Interviewer: This site on a bacterial GIY-YIG nuclease family protein mixes helices, strands and loops, with acidic and basic side chains scattered among nonpolar ones. How does a nanobody satisfy such varied chemistry?

The target is: MSKSTVTYLIHFERPIGNPDNPRGQAQHYIGCATGGHEGFRRRIEEHRKGAGARIMAFVTQTGISWDVVRTWEGTDFQIEKRLKAIHKAKRVCPICSQKKGDK

The starting nanobody is: EVQLVESGGGLVQAGGSLRLSCAASGFTFSRVLMTWYRQAPGKEREWVAAIDTLGDADYADSVKGRFTISRDNSKNTVYLQMNSLKPEDTAVYYCNVGPSGRPGLFLEYWGQGTQVTVSS

In silico complex, binder last:
């Protein structure tokens, strides 16, 4: 079997959560799909339909646009675990890490 | 208006090379993942390669070592260098943005494609 996991970073166009509590807000989702790129596409379609993760269903149903902005090819879920452990998805997000002059 | 224009296809003998280009406009090219797909007659569209905004690339097993995806953000262009071409690579090649959850924008914009035909 040559199919692998695809770990992916999703960026929301605006953050979700309590606007009065910046530490309680989220603007990213990190996911992992098995079955290679085909499995990755199916998982993304689930998120688009509201049948995926609860946070993605909420984001989609509230009309917040989102993009997959980064992918990592892996052989297991270790990449996802390492990315979630740093709790700083914006540090690995190319949109959020760009300097102000990139506009 | 979003536009994706593929070019560089043609007829080539097996073992030959082609370089495909995809010129993009109407969105912030440097902020999006770009992808190449292909579709042979009578088959489903097949993912070929993707390149993220940092230039990190990923490939389908069937093309690893033969194809190279690259991007030039200053020209809003993504490329697919295809070497050691085989008759099995014969298809219409498309570039696309994403995947994403943007309704009606990136998921719906496909270029017209460029035909690659590899003869024996």
């Amino acid at each position: 079997m040559s199919k692998s996991t695809v770990t992916y970073l999703i960026h929301f166009e605006r953050p979700i959560g309590n606007p009065d509590n910046p530490r309680g807000q989220a603007q990213h989702y990190i996911g992992c799909a098995t079955g290679g790129h085909e499995g990755f596409r199916r998982r993304i379609e689930e998120h688009r339909k509201g049948a995926g993760a609860r946070i993605m269903a909420f984001v989609t149903q509230t009309g917040i646009s989102w993009d997959v902005v980064r992918t990592w090819e892996g052989t297991d879920f270790q990449i996802e675990k390492r990315l979630k452990a740093i709790h700083k998805a914006k540090r690995v997000c190319p949109i959020c890490s760009q300097k102000k002059g990139d506009k | 208006e979003v536009q994706l224009v593929e070019s560089g296809g043609g007829l080539v003998q097996a073992g030959g090379s082609l370089r495909l280009s995809c010129a993009a406009s109407g969105f912030t090219f440097s902020r999006v993942l770009m992808t190449w797909y292909r579709q042979a007659p009578g088959k489903e569209r097949e993912w070929v390669a993707a390149i993220d905004t940092l230039g990190d690339a990923d490939y389908a097993d069937s093309v690893k070592g033969r194809f190279t995806i690259s991007r030039d953000n200053s020209k809003n262009t993504v490329y697919l260098q295809m070497n050691s071409l085989k008759p099995e690579d014969t298809a219409v090649y498309y570039c696309n943005v994403g995947p994403s959850g943007r309704p009606g924008l990136f998921l719906e914009y496909w270029g017209q494609g460029t035909q690659v035909t590899v003869s024996s």

Designer: We can compare variants, each against the best design so far, the parent. All structures and outcomes here are a model's predictions, with nothing measured in a lab. Numbering is sequential along each chain, not by an antibody scheme.

Interviewer: Take binder L33W+R102T. L33 in CDR1 grazes target V68 and T71, while R102 in CDR3 rests on target S65 and forms a salt bridge with D67.

Designer: Predicted affinity decreases, and no reliable pose emerges. Tryptophan may be too bulky, or the lost positive charge may matter.

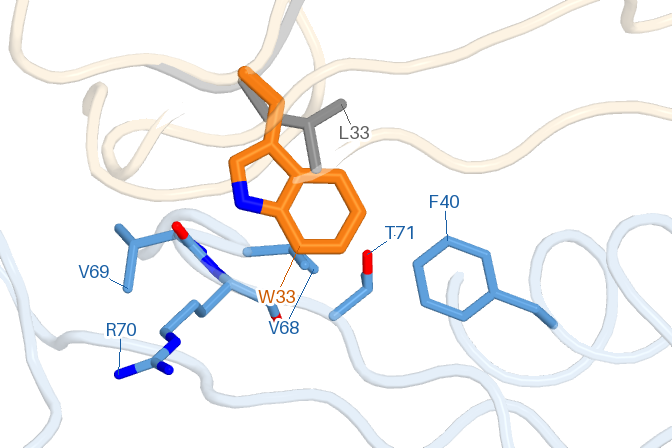
L33W on the parent's pose near target V68 and T71, with the old side chain gray, the new one orange and target residues blue. These views use one predicted model apiece and draw its polar contacts as dashes; the text goes by what most predictions agree on, which may be fewer bonds.

Interviewer: What about G98D+E108D? Neither CDR3 residue has a steady target contact.

Designer: The model predicts a decrease in affinity and cannot place the binder confidently, so there are no contacts to explain it.

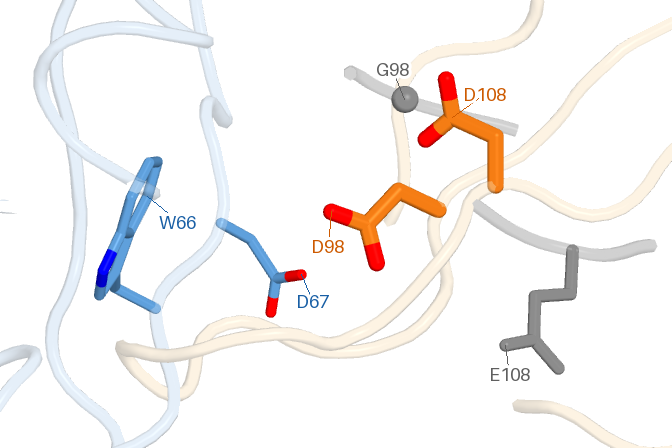
G98D+E108D on the parent's pose, with target W66 and D67.

Interviewer: And D58Q+E108D? Binder D58 in CDR2 sits near the like charge of target E73, while binder E108 has no stable partner.

Designer: Predicted affinity increases greatly, making this the parent. Q58 packs against target E73 and hydrogen-bonds to the T71 backbone, and binder T53 gains a hydrogen bond to the target V69 backbone. D108 finds no partner. The longer, neutral glutamine probably suits this strand better, though the mutations aren't separated.

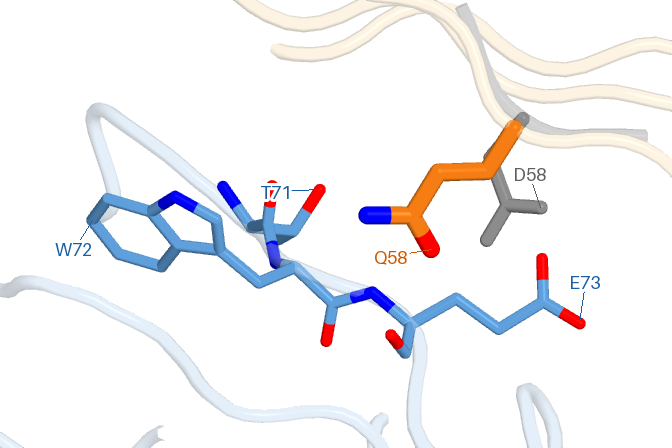
D58Q beside target T71, W72 and E73.

Interviewer: In CDR1, binder R31 lies against target I95, and binder L33 now against target F40, V68 and T71. What does R31S+L33I do?

Designer: It decreases predicted affinity. S31 only brushes the target, and I33 touches the strand from V68 to T71 but leaves F40. Losing either helix contact could outweigh the new ones.

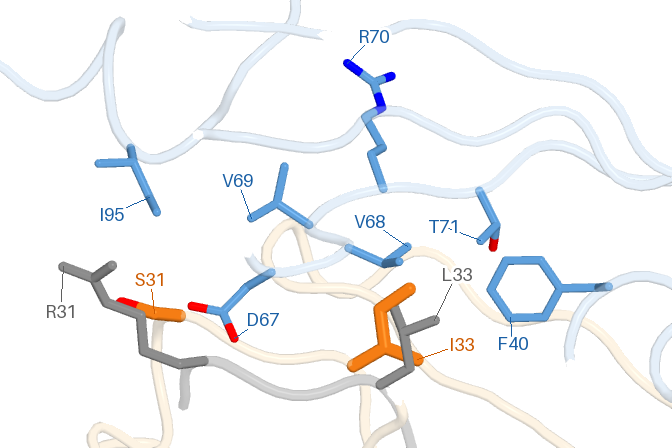
R31S+L33I with target F40, V68 to T71, and I95.

Interviewer: Consider L54V+Q58E+S100T+F106L. In CDR2, L54 touches target R70 and P94, and Q58 holds T71 and E73. In CDR3, the S100 backbone bonds to target R48, and F106 leans on R41.

Designer: Predicted affinity is essentially unchanged, so the parent stays. V54 keeps both partners, T100 adds hydrogen bonds to target W66 and D67, and L106 loses target R41. E58 approaches the like charge of target E73 but bonds to its backbone. Gains and losses may cancel.

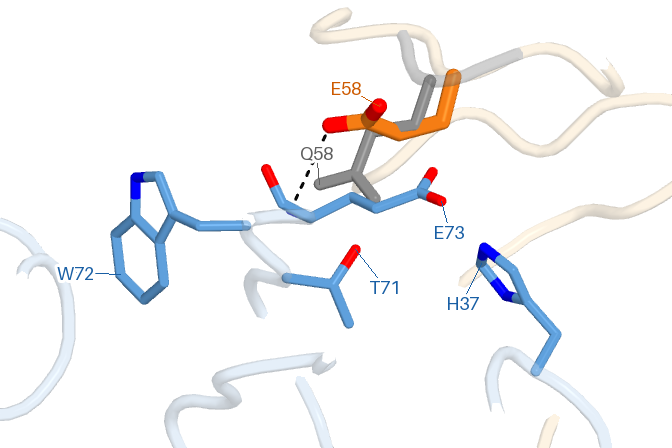
Q58E among target H37, T71, W72 and E73.

Interviewer: How about Q58D+P103R? Q58 has those same strand contacts, and P103 in CDR3 skims target S65.

Designer: Here predicted affinity decreases, and the pose shifts. R103 bonds to the target G63 backbone, but D58 hardly reaches the strand and binder T53 loses its packing on target V69. Aspartate may be too short for this spot.

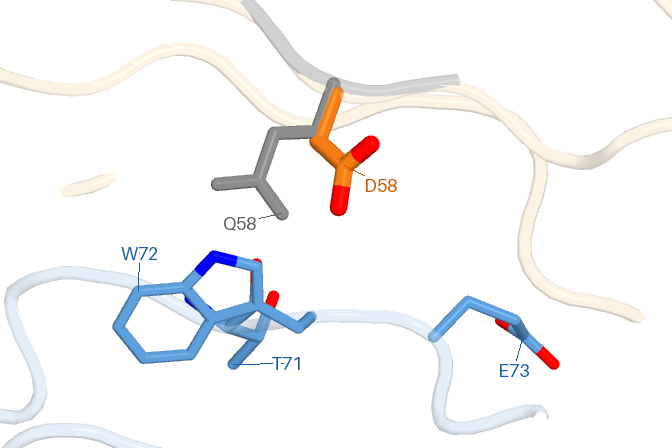
Q58D near target T71, W72 and E73, with the parent laid onto the new pose.

Interviewer: Suppose we combine L54V+G98E+S100T+P103R. Binder G98 has no steady contact, while the other three meet target R70 and P94, R48, and, faintly, S65.

Designer: Predicted affinity increases, and all four carry forward. E98 forms a salt bridge with target R41 and a hydrogen bond with H37. V54 keeps its packing, T100 bonds to target W66 and D67, and R103 to the G63 backbone. An acid reaching the basic helix is a plausible cause, though it isn't isolated.

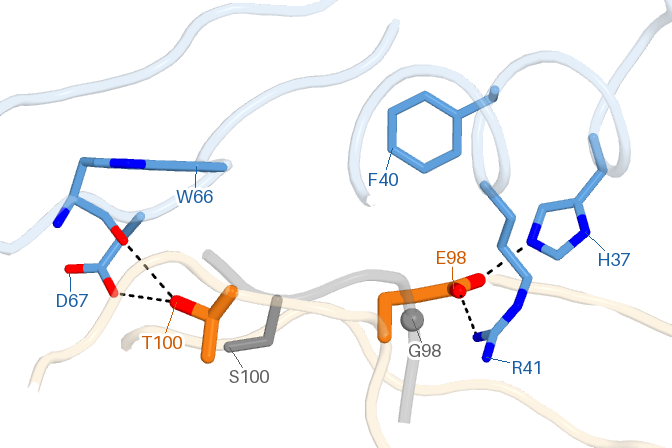
G98E+S100T with target H37, F40, R41, W66 and D67.

Interviewer: What happens with V54I+F106Q? Binder V54 sits on target R70 and P94, and binder F106 now lacks a lasting contact.

Designer: An increase in predicted affinity makes this the parent. I54 has the same partners and Q106 has no steady one. Binder D52 even loses a salt bridge to target R70, and binder T100 its bond to target D67. Isoleucine may fill the space better, but the contacts don't explain the gain.

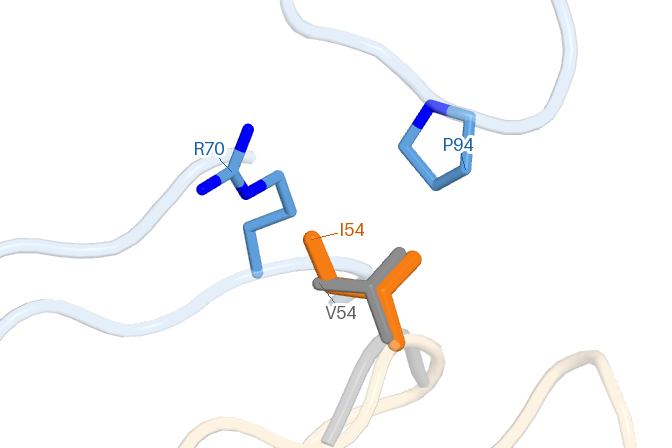
V54I against target R70 and P94.

Interviewer: Then D56S+L107R. D56 in CDR2 pairs with the charge of target R70, and L107 in CDR3 packs against target R48.

Designer: Predicted affinity increases, so both are kept. Yet S56 only grazes target T71, and R107 has no stable partner. Elsewhere, binder Q58, E98 and P99 gain packing on target E73, R41 and R48 respectively, while other contacts vanish. The interface may settle better overall, but the cause is unclear.

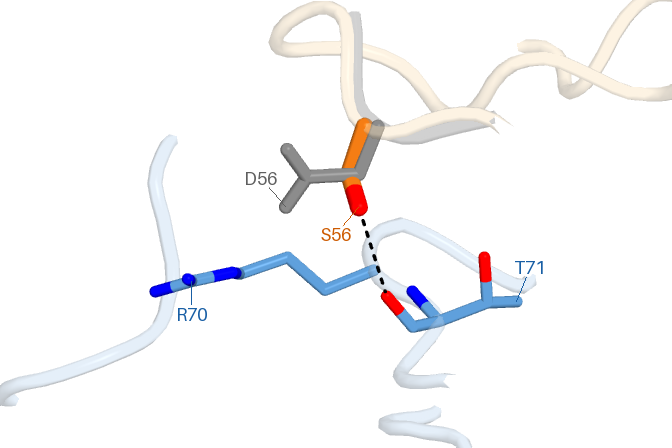
D56S near target R70 and T71.

Interviewer: Staying in CDR2, what of D52E+S56D? D52 packs on target R70 and bonds to the T71 backbone, which lies within S56's light contact with that residue.

Designer: Predicted affinity decreases sharply, with no dependable pose. Earlier parents dock with D56, so I suspect the longer E52 disrupts a close fit, although restoring the acid at 56 may contribute.

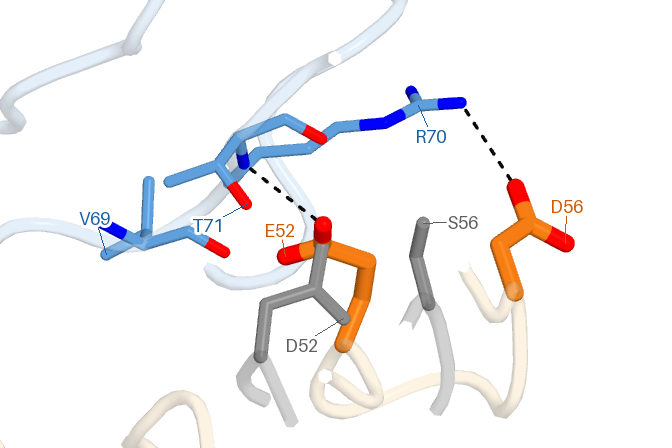
D52E+S56D with target V69, R70 and T71.

Interviewer: Take T53Y+R102K. Binder T53 packs on target V69 and bonds to its backbone. Binder R102 now bridges target E13 and D67, and pairs backbones with W66.

Designer: The decrease in predicted affinity is large. Y53 moves to target P94 and Q98, while K102 merely rests on target G63. Both sets of backbone bonds are gone, suggesting that tyrosine's bulk, lysine's smaller charged group, or both upset the alignment.

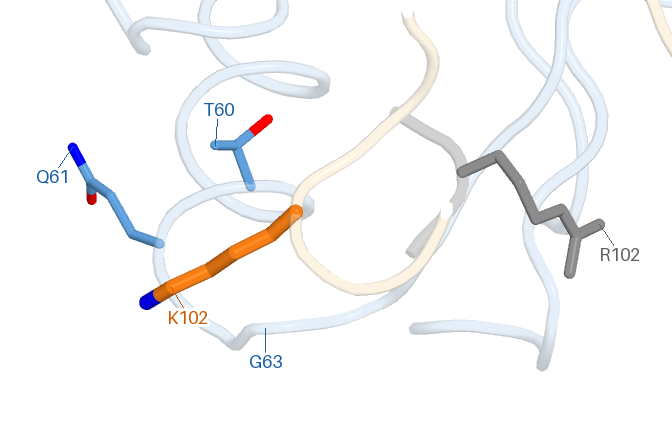
R102K near target T60, Q61 and G63, with the parent laid onto the new pose.

Interviewer: And E98G+T100S? Binder E98 engages target H37 and R41, and binder T100 packs against target W66.

Designer: That decreases predicted affinity. G98 offers just a backbone hydrogen bond to target R41, and S100 makes only faint contacts. Binder R31 and R102 also lose their salt bridges to target E13. Removing the carboxylate or threonine's methyl could loosen the loop.

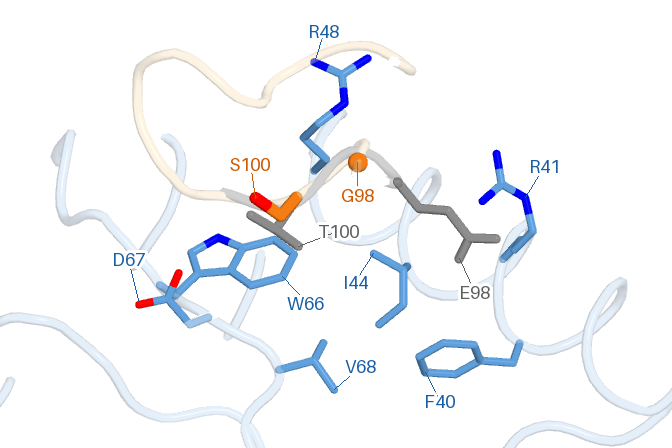
E98G+T100S with target F40, R41, R48 and W66.

Interviewer: What about Q58D+Q106R? Binder Q58 lies against target E73, and the backbone of binder Q106 now bonds to target R48.

Designer: Predicted affinity decreases steeply. D58 sits by the negative target E73, R106 by the positive target R48, and binder K64 loses its salt bridge to E73. Both repulsions may contribute.

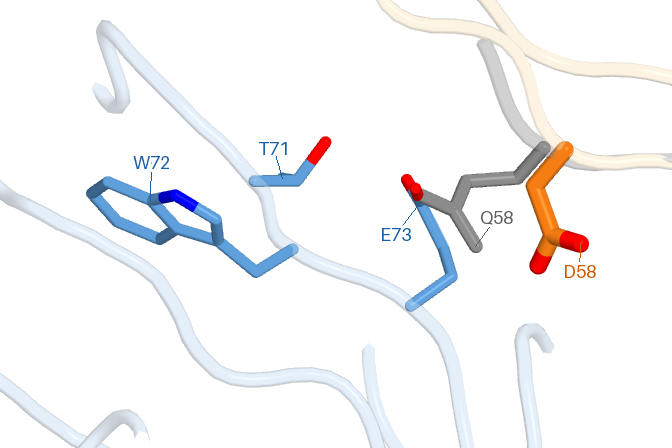
Q58D with target T71, W72 and E73.

Interviewer: Consider E98D+T100S, again starting from E98's hold on target H37 and R41 and T100's on W66.

Designer: The prediction is a decrease in affinity. D98 forms salt bridges with target R41 and R48 but misses H37, while S100 still touches target W66. Glutamate's reach may matter beyond its charge, though T100S could also be responsible.

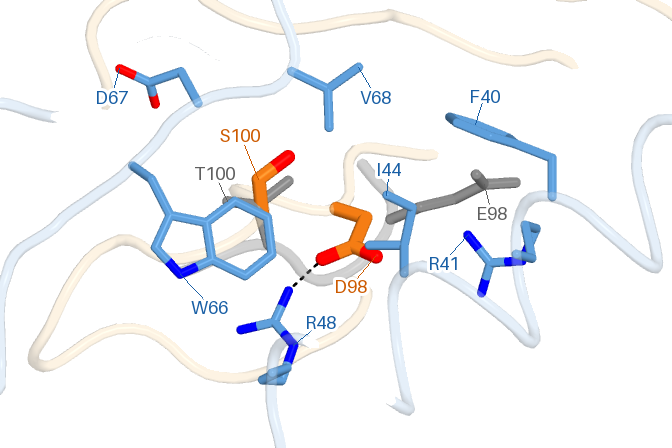
E98D+T100S with target R41, I44, R48 and W66.

Interviewer: How does I54P+R102L fare? Binder I54 covers target R70 and P94, and binder R102 binds target E13, W66 and D67.

Designer: Predicted affinity decreases by a wide margin. Binder P54 keeps only target R70, and L102 just skims target T60, G63 and S65. Leucine cannot form salt bridges, and proline may distort CDR2.

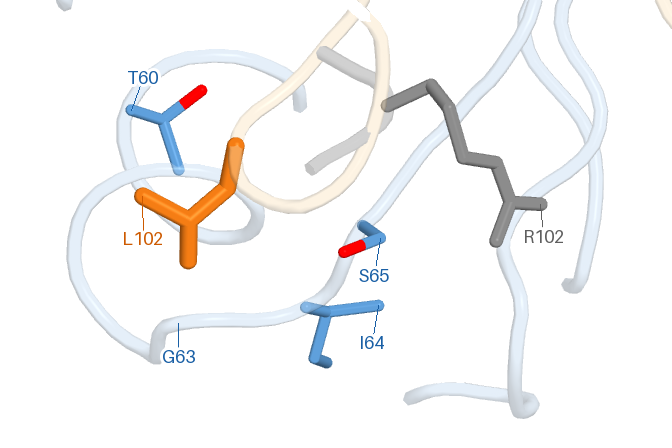
R102L near target T60, G63, I64 and S65, with the parent laid onto the new pose.

Interviewer: And R103P+Q106P? These CDR3 residues bond through their backbones to target S65 and R48, respectively.

Designer: We see predicted affinity decrease. Both bonds disappear, along with binder E98's packing on target R41 and binder T100's on target W66. Proline restricts the backbone and has no amide hydrogen, so it may reshape the loop.

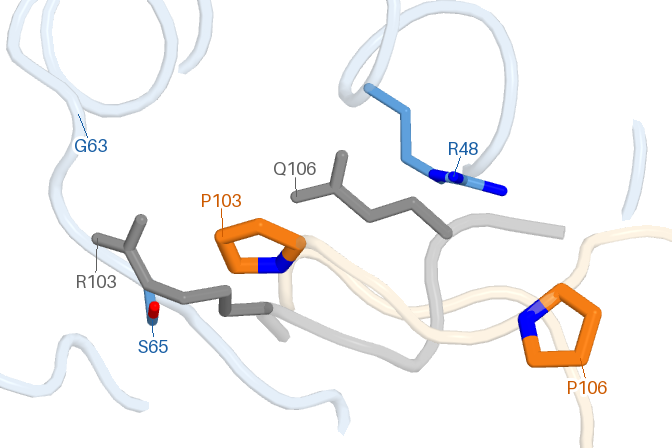
R103P+Q106P with target R48, G63 and S65.

Interviewer: What about I54V+Q58R, with binder I54 on target R70 and P94, and binder Q58 on target E73?

Designer: Predicted affinity holds about level, and the parent remains. V54 keeps both contacts. R58 packs on target V6, T71 and E73 and bonds to H37 and T71. Those additions may offset the smaller valine, or simply count for little.

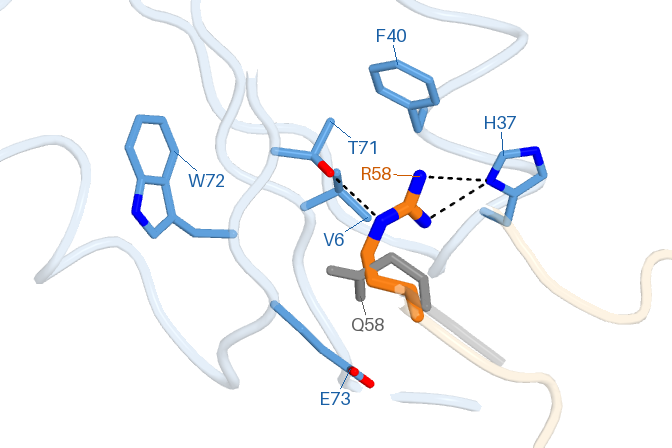
Q58R among target V6, H37, T71 and E73.

Interviewer: Take T100A+R102Y. Binder T100 touches target W66, and binder R102 has its backbone pairing there and its salt bridges to target E13 and D67.

Designer: Predicted affinity decreases. A100 touches target D67 instead, and Y102 lies along the target loop from G63 to S65. That packing probably cannot replace the charged and backbone interactions.

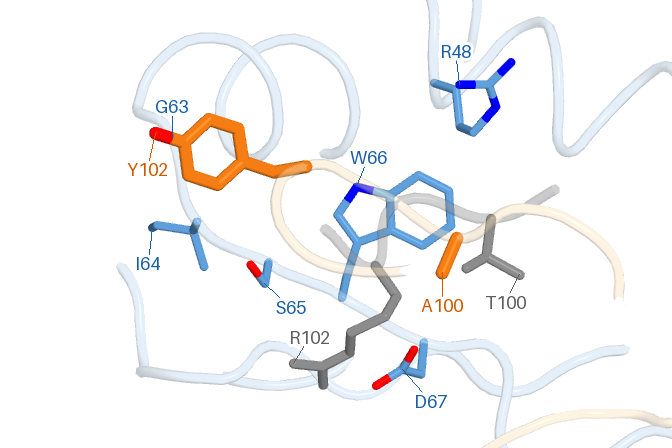
T100A+R102Y near target G63 to D67, with the parent laid onto the new pose.

Interviewer: Which design is best overall?

Designer: The one carrying L54I+D56S+D58Q+G98E+S100T+P103R+F106Q+L107R+E108D. Its predicted affinity is far above the start's, and the modelled interface is confident.

Its sequence is: EVQLVESGGGLVQAGGSLRLSCAASGFTFSRVLMTWYRQAPGKEREWVAAIDTIGSAQYADSVKGRFTISRDNSKNTVYLQMNSLKPEDTAVYYCNVEPTGRRGLQRDYWGQGTQVTVSS

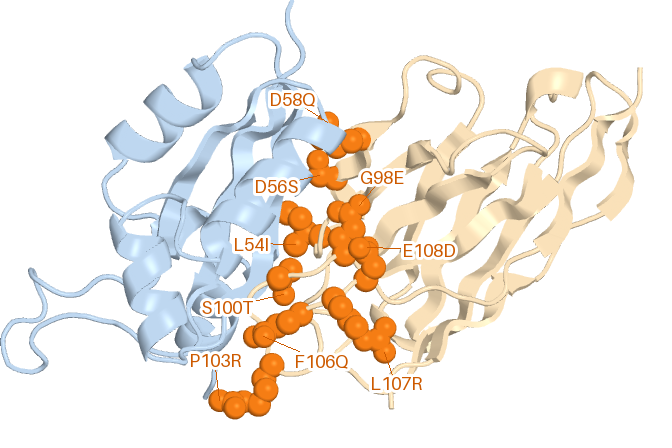
The final complex, with the target pale blue, the binder pale orange and side chains that differ from the start as orange spheres.

Interviewer: So what does this target want from a binder?

Designer: The predictions favor backbone pairing along the target's strand, with complementary charges around it. Binder T53 pairs with target V69, and binder G101 and R102 with target W66. They favor arginine at binder 102 for target E13 and D67, and glutamate at 98 for target H37 and R41, with binder D108 also bridging to R41.

For packing, they favor an aliphatic side chain such as isoleucine at binder 54 against target R70 and P94, leucine at 33 against F40, and threonine at 100 against W66. Binder R31 spans target E13 and I95, and binder D52 fits closely by target R70 and T71. At binder 58, glutamine works in the models, and glutamate and arginine appear tolerated.

Every variant has several mutations, so individual blame is tentative. Still, the predictions argue against aspartate at binder 58, larger residues at 52 or 53, shortening 98, replacing R102, arginine at 106, and introducing proline into the contact loops.